Mutating a nanobody against a Fusobacterium HEAT repeat protein

The target is a HEAT repeat domain-containing protein from Fusobacterium, or possibly one domain of it: MIVGGEFYLKNSNFNEILCKLSKDKNHYQHENIALIFENLHSPKLINCVYNLAVMELDYTKEDEFFNIARKCTYALGYTNTPKAKEKLELLAKNENELIREYAIKQLNRHDFTDKDVEEQD

The binder is a nanobody of 119 residues, which starts as: QVQLQESGGGLVQAGGSLRLSCAASGYTSSIKLMGWYRQAPGKEREFVAAITRRGAPIYADSVKGRFTISRDNAKNTVYLQMNSLKPEDTAVYYCAAIVLIGNVENQYWGQGTQVTVSS

Residues are numbered sequentially along each chain, not by an antibody scheme. The site is largely helical, with a hydrophobic patch formed by the target's Phe14, Ile17, Ile36 and Leu40. Around it lie polar target residues, including Ser12, Gln29, Asn32, Asn39, Ser42 and Lys44. The nanobody meets this surface with all three binding loops (CDR1, CDR2 and CDR3) and with framework residues such as Tyr37 and Phe47.

None of these nanobodies has been made or assayed, so every structure and outcome here is computed. Each round makes a mutation in the best design so far, called the template.

What happens with serine in place of Leu33? This CDR1 leucine rests against the target's Phe14 and Ile36. The variant is predicted to bind far worse than the template. Serine only grazes the target's Phe14 and Leu40, and the nanobody shifts position, bringing its Arg45 against the target's Leu9 and Ser12. A small polar side chain probably cannot cover the hydrophobic patch as leucine does.

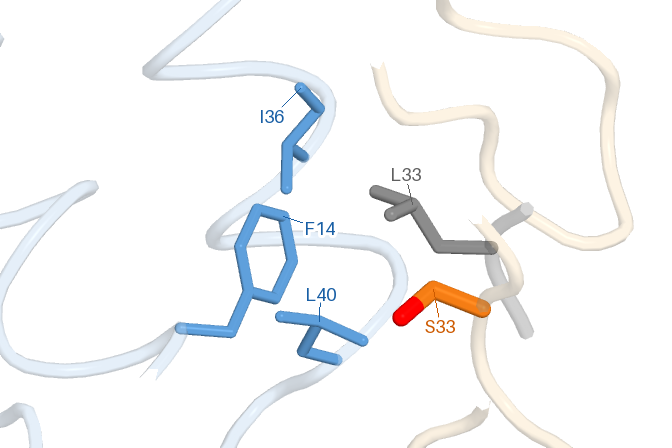
Serine (orange) in place of Leu33 (gray), with the target's Phe14, Ile36 and Leu40 in blue. Throughout, dashed lines are the polar contacts of just the one model drawn; a bond that most other predictions lack is treated as absent in the text.

How does lysine fare in place of Ala50? The alanine, in CDR2, sets its methyl group against the target's Phe14. This mutation underperforms in silico by a wide margin. No reliable pose emerges, so the new contacts are unknown. A plausible explanation is that a long, charged side chain finds neither room nor a partner in a snug hydrophobic spot.

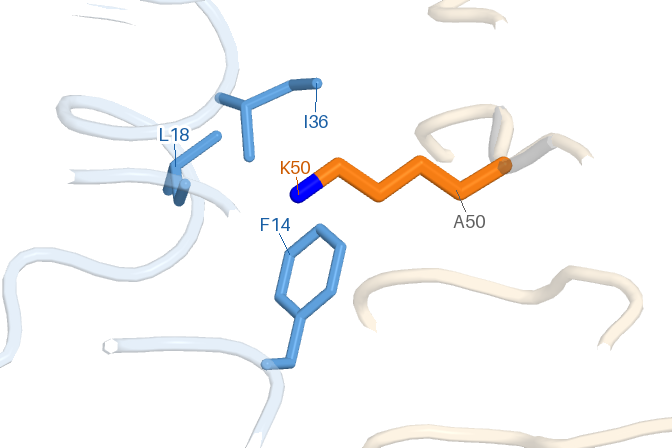
Lysine in place of Ala50, laid onto the template's pose, with the target's Phe14, Leu18 and Ile36.

What about asparagine in place of Tyr59? This CDR2 residue uses its backbone to hydrogen-bond with the target's Gln29. The prediction is for worse binding, and tyrosine stays. The backbone bond survives, and the binder's Trp109 even gains a contact with the target's Leu9, so the contacts do not explain the loss.

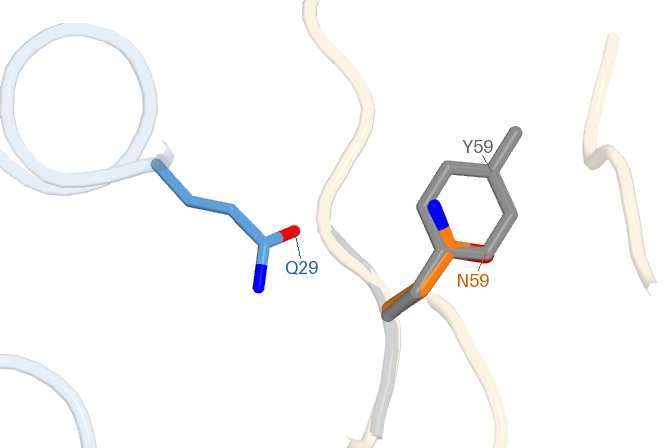
Asparagine in place of Tyr59, beside the target's Gln29.

What does isoleucine do in place of Asn106? The asparagine sits in CDR3 and has no consistent contact with the target. The variant performs about like the template in silico and is not kept. Isoleucine just brushes the target's Leu9, probably burying too little surface to matter.

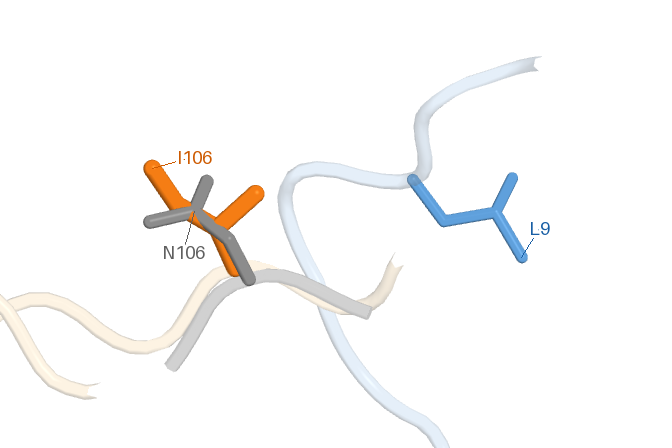
Isoleucine in place of Asn106, near the target's Leu9.

How does the interface respond to tryptophan in place of Glu105? This CDR3 glutamate hydrogen-bonds with the target's Ser42. The variant underperforms the template in silico. Tryptophan lies against the target's Leu40, Ser42 and Pro43, but the pose shifts: the binder's Leu33 loses the target's Ile36, and the binder's Ile58 loses the target's Asn32. The new packing apparently fails to repay the lost hydrogen bond and the disturbance elsewhere.

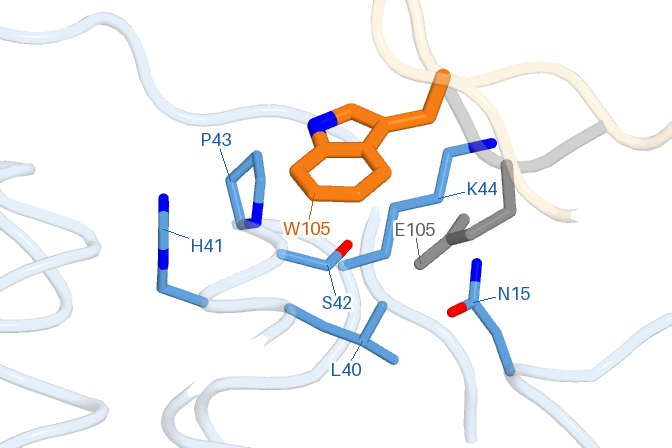
Tryptophan in place of Glu105, with target residues including Leu40, Ser42, Pro43 and Lys44.

What comes of valine in place of Ile58? This CDR2 isoleucine touches the target's Phe14, Asn32 and Ile36. The variant is predicted to bind better and becomes the template. Valine settles against the target's Gln29, Ile33 and Ile36. Meanwhile the binder's Lys64 reaches the target's Gln29, and the binder's Gln107 bonds to the target's backbone at Ser12. Valine is branched and hydrophobic like isoleucine but one carbon smaller, which may let the surfaces seat more comfortably.

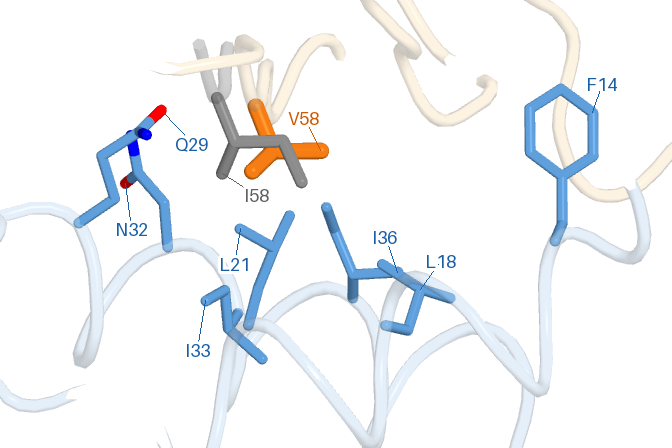
Valine in place of Ile58, among target residues including Phe14, Gln29, Asn32, Ile33 and Ile36.

What is the effect of leucine in place of Arg54? The arginine, also in CDR2, makes only glancing contact with the target's Asn39. Predicted binding is about the same, so arginine remains. Leucine rests more fully on Asn39, and the binder's Glu105 forms a salt bridge with the target's Lys44. However, the binder's Leu33 loses the target's Leu40, and the binder's Pro57 loses its backbone bond to the target's Asn32. The gains and losses may cancel.

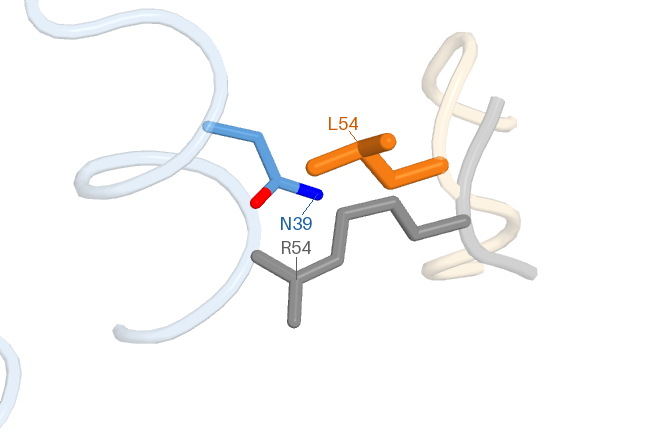
Leucine in place of Arg54, next to the target's Asn39.

And arginine in place of Leu100? This CDR3 leucine has no lasting contact with the target. The mutation outperforms the template in silico and is carried forward with Val58. Arginine hydrogen-bonds to the target's backbone at Leu40 and lies against its Ser42. The binder's Arg54 and Glu105 also pack against the target's Asn39 and Lys44, respectively, though Pro57 loses its backbone bond. The likely benefit is that a previously idle position now reaches the edge of the site.

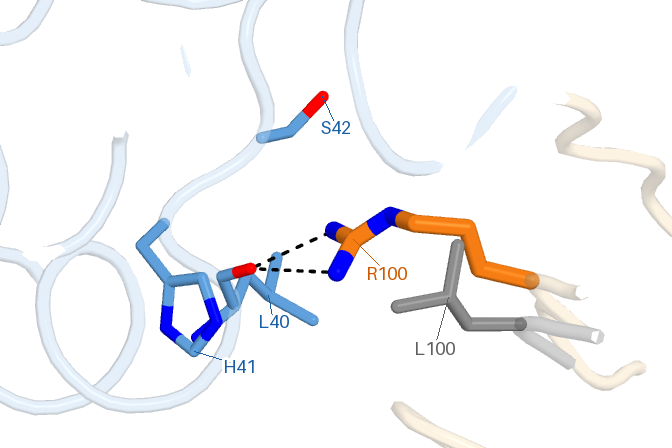
Arginine in place of Leu100, with the target's Leu40, His41 and Ser42.

What happens with aspartate in place of Asn106? The CDR3 asparagine still has no stable partner on the target. The variant comes out level with the template in silico and is set aside. Aspartate finds no partner either, so its negative charge presumably sits too far from the target to count.

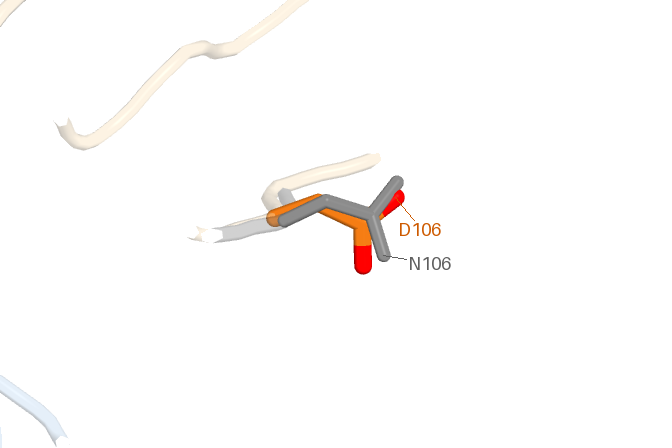
Aspartate in place of Asn106, with no target residue close enough to draw.

How does phenylalanine fare in place of Arg100? The arginine bonds to the target's Leu40 backbone and touches its Ser42. Predicted binding hardly changes, and the template keeps arginine. The ring cannot make that hydrogen bond, but it packs against both residues. Elsewhere in the binder, Pro57 regains its backbone bond, Ile98 replaces Leu33 on the target's Leu40, and Glu105 stops packing against the target's Lys44. This suggests that reaching the target matters more at position 100 than carrying a charge.

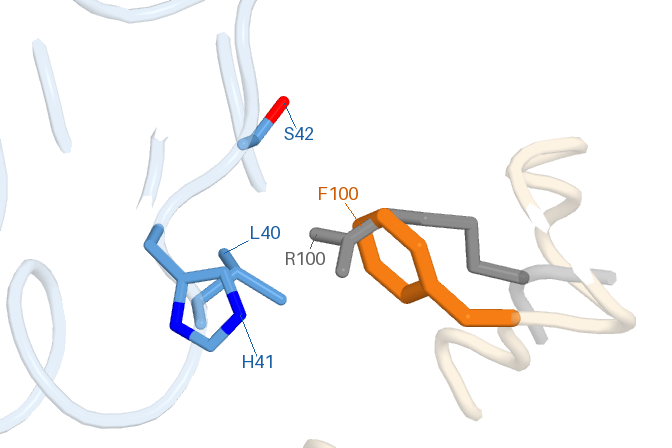
Phenylalanine in place of Arg100, with the target's Leu40, His41 and Ser42.

What does threonine do in place of Pro57? In the current template, this CDR2 proline only skims the target's Asn32 and Ile36. The variant outperforms in silico and takes over as the template. Threonine touches the same residues just as lightly, so its own contacts do not explain the gain. Elsewhere, the binder's Ala56 meets the target's Ile36, and the binder's Lys32 and Ile98 meet the target's Leu40 as Leu33 leaves it. Proline's ring restricts the backbone, and removing it may let neighbouring residues fit better.

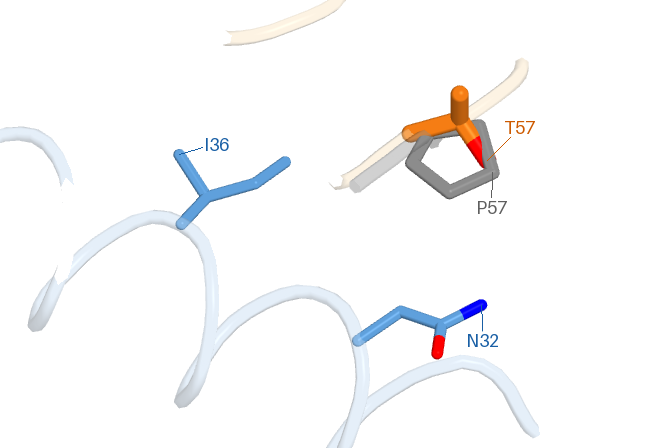
Threonine in place of Pro57, near the target's Asn32 and Ile36.

With Thr57 present, what comes of aspartate in place of Asn106? The asparagine again makes no regular contact with the target. The variant is predicted to bind about as well as the template and is not adopted. Aspartate also stays unengaged, consistent with a position outside the working interface.

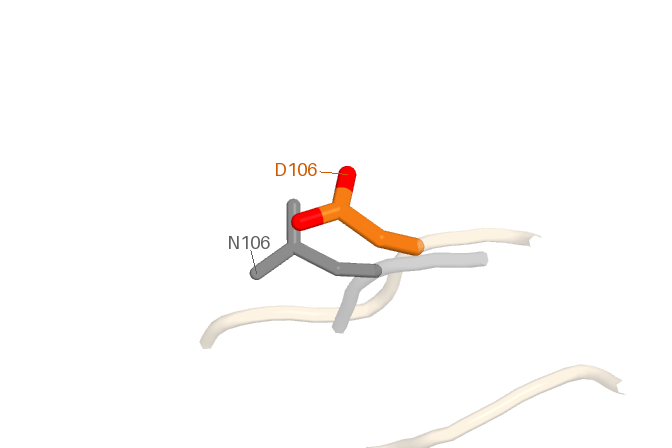
Aspartate in place of Asn106 in the Thr57 template, with no target residue near enough to show.

What about leucine in place of Ile98? This CDR3 isoleucine contacts the target's Phe14 and Leu40. The two designs are roughly tied in silico, so isoleucine stays. Leucine holds on to Phe14 alone, while the binder's Lys32 loses the target's Leu40 and the binder's Glu105 loses a backbone bond to the target's Lys44. Covering Phe14, which both isomers do, may be the main job here.

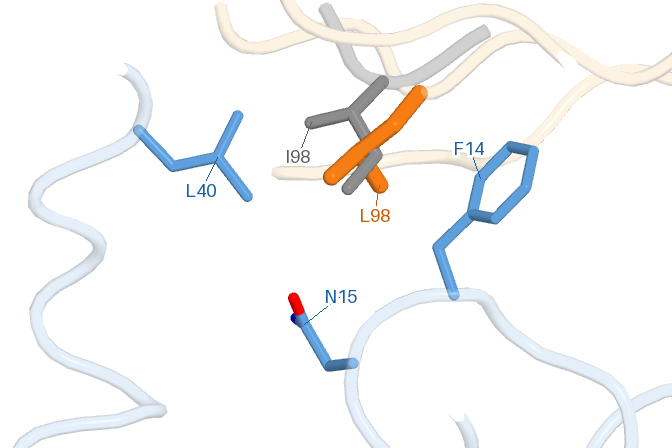
Leucine in place of Ile98, with the target's Phe14, Asn15 and Leu40.

How does this template respond to phenylalanine in place of Arg100? Arginine still bonds to the target's Leu40 backbone and leans on its Ser42. There is no clear change in predicted binding, and arginine is retained. The ring again covers both residues. The binder's Lys32 gains a hydrogen bond to the target's His41, while Glu105 loses its backbone bond to the target's Lys44. Either large side chain seems able to serve.

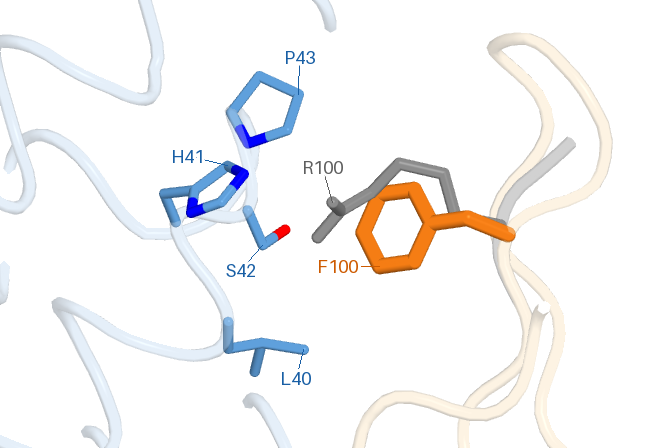
Phenylalanine in place of Arg100, with the target's Leu40, His41, Ser42 and Pro43.

What is the effect of arginine in place of Tyr59? The tyrosine's link to the target remains its backbone bond to Gln29. In silico the variant roughly matches the template, which stays as it is. Arginine keeps the bond and adds packing against Gln29, but the binder's Lys64 loses its own contact there. One contact may simply stand in for the other.

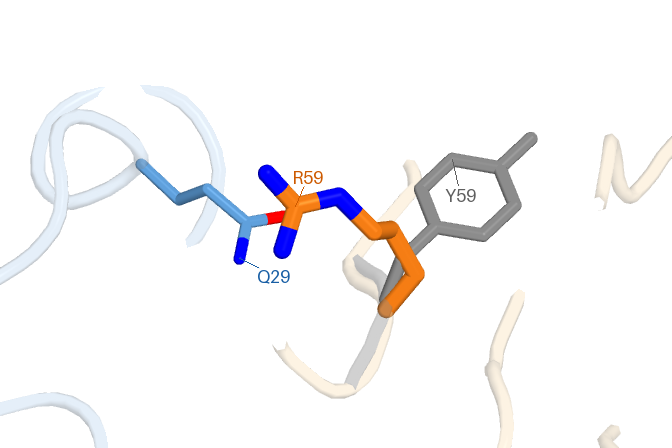
Arginine in place of Tyr59, beside the target's Gln29.

And aspartate in place of Tyr59, with that same backbone bond to the target's Gln29 in play? Predicted binding is again about equal, and tyrosine is kept. Aspartate preserves the bond and adds a side-chain hydrogen bond to Gln29, perhaps offset as the binder's Lys64 and Ile98 lose the target's Gln29 and Leu40, respectively. Why aspartate is tolerated when the similar asparagine underperforms in the starting design is unclear, though the templates differ.

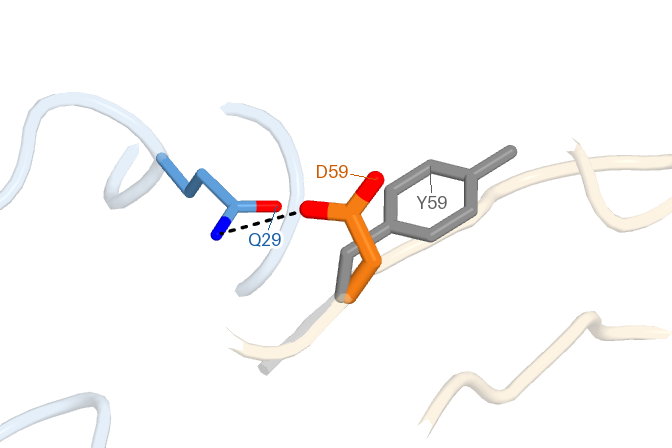
Aspartate in place of Tyr59, beside the target's Gln29.

What happens with valine in place of Thr57? The threonine lightly touches the target's Asn32 and Ile36. The variant is on a par with the template in silico, so threonine remains. Valine has nearly the same shape and makes the same faint contacts. Threonine's hydroxyl therefore looks dispensable, which fits the idea that the earlier gain comes from removing proline.

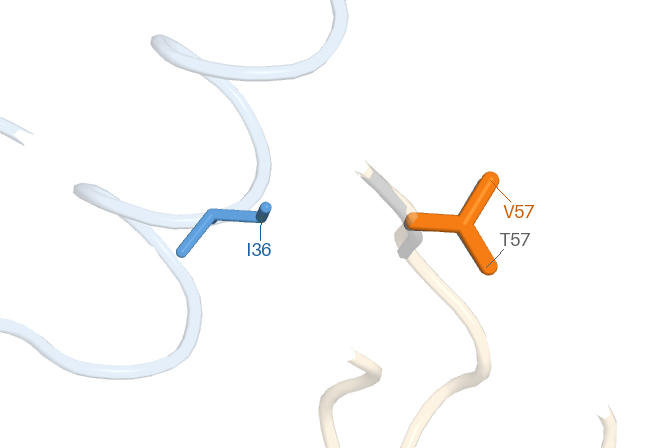
Valine in place of Thr57, near the target's Ile36.

The best design overall has threonine in place of Pro57, valine in place of Ile58 and arginine in place of Leu100. It is predicted to bind far better than the starting nanobody, and its interface is modelled with confidence.

Its sequence is: QVQLQESGGGLVQAGGSLRLSCAASGYTSSIKLMGWYRQAPGKEREFVAAITRRGATVYADSVKGRFTISRDNAKNTVYLQMNSLKPEDTAVYYCAAIVRIGNVENQYWGQGTQVTVSS

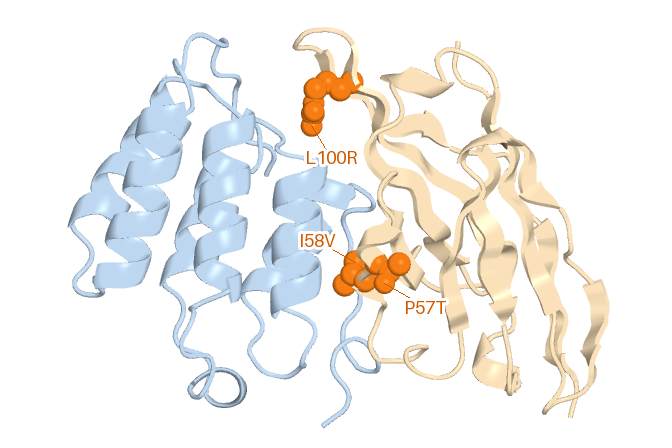
The final complex, with the target in pale blue, the binder in pale orange and the mutated side chains Thr57, Val58 and Arg100 as orange spheres.

So what does this target want from a binder? The predictions favor close hydrophobic cover for its Phe14, supplied by binder residues including Leu33, Tyr37, Phe47, Ala50 and Ile98. Position 33 appears to need a substantial nonpolar side chain and position 50 a small one, although each inference rests on one substitution. Position 98 accepts isoleucine or leucine. Along the target helix bearing Ile33 and Ile36, the predictions prefer valine to isoleucine at binder position 58, and threonine or valine to proline at 57.

At the rim, they favor a large residue at binder position 100, either arginine or phenylalanine, that reaches the target's Leu40 and Ser42. They also favor keeping the binder's Glu105, which in the final model hydrogen-bonds to the target's Asn15 and Ser42 and forms a salt bridge with its Lys44. Binder position 59 holds the target's Gln29 through the backbone and accepts tyrosine, arginine or aspartate, while the mutations tried at 54 and 106 make little difference.

The binder changes to avoid, on these predictions, are above all a small polar residue at 33 and a long charged one at 50, followed by a bulky aromatic at 105 and, at least in the starting design, asparagine at 59.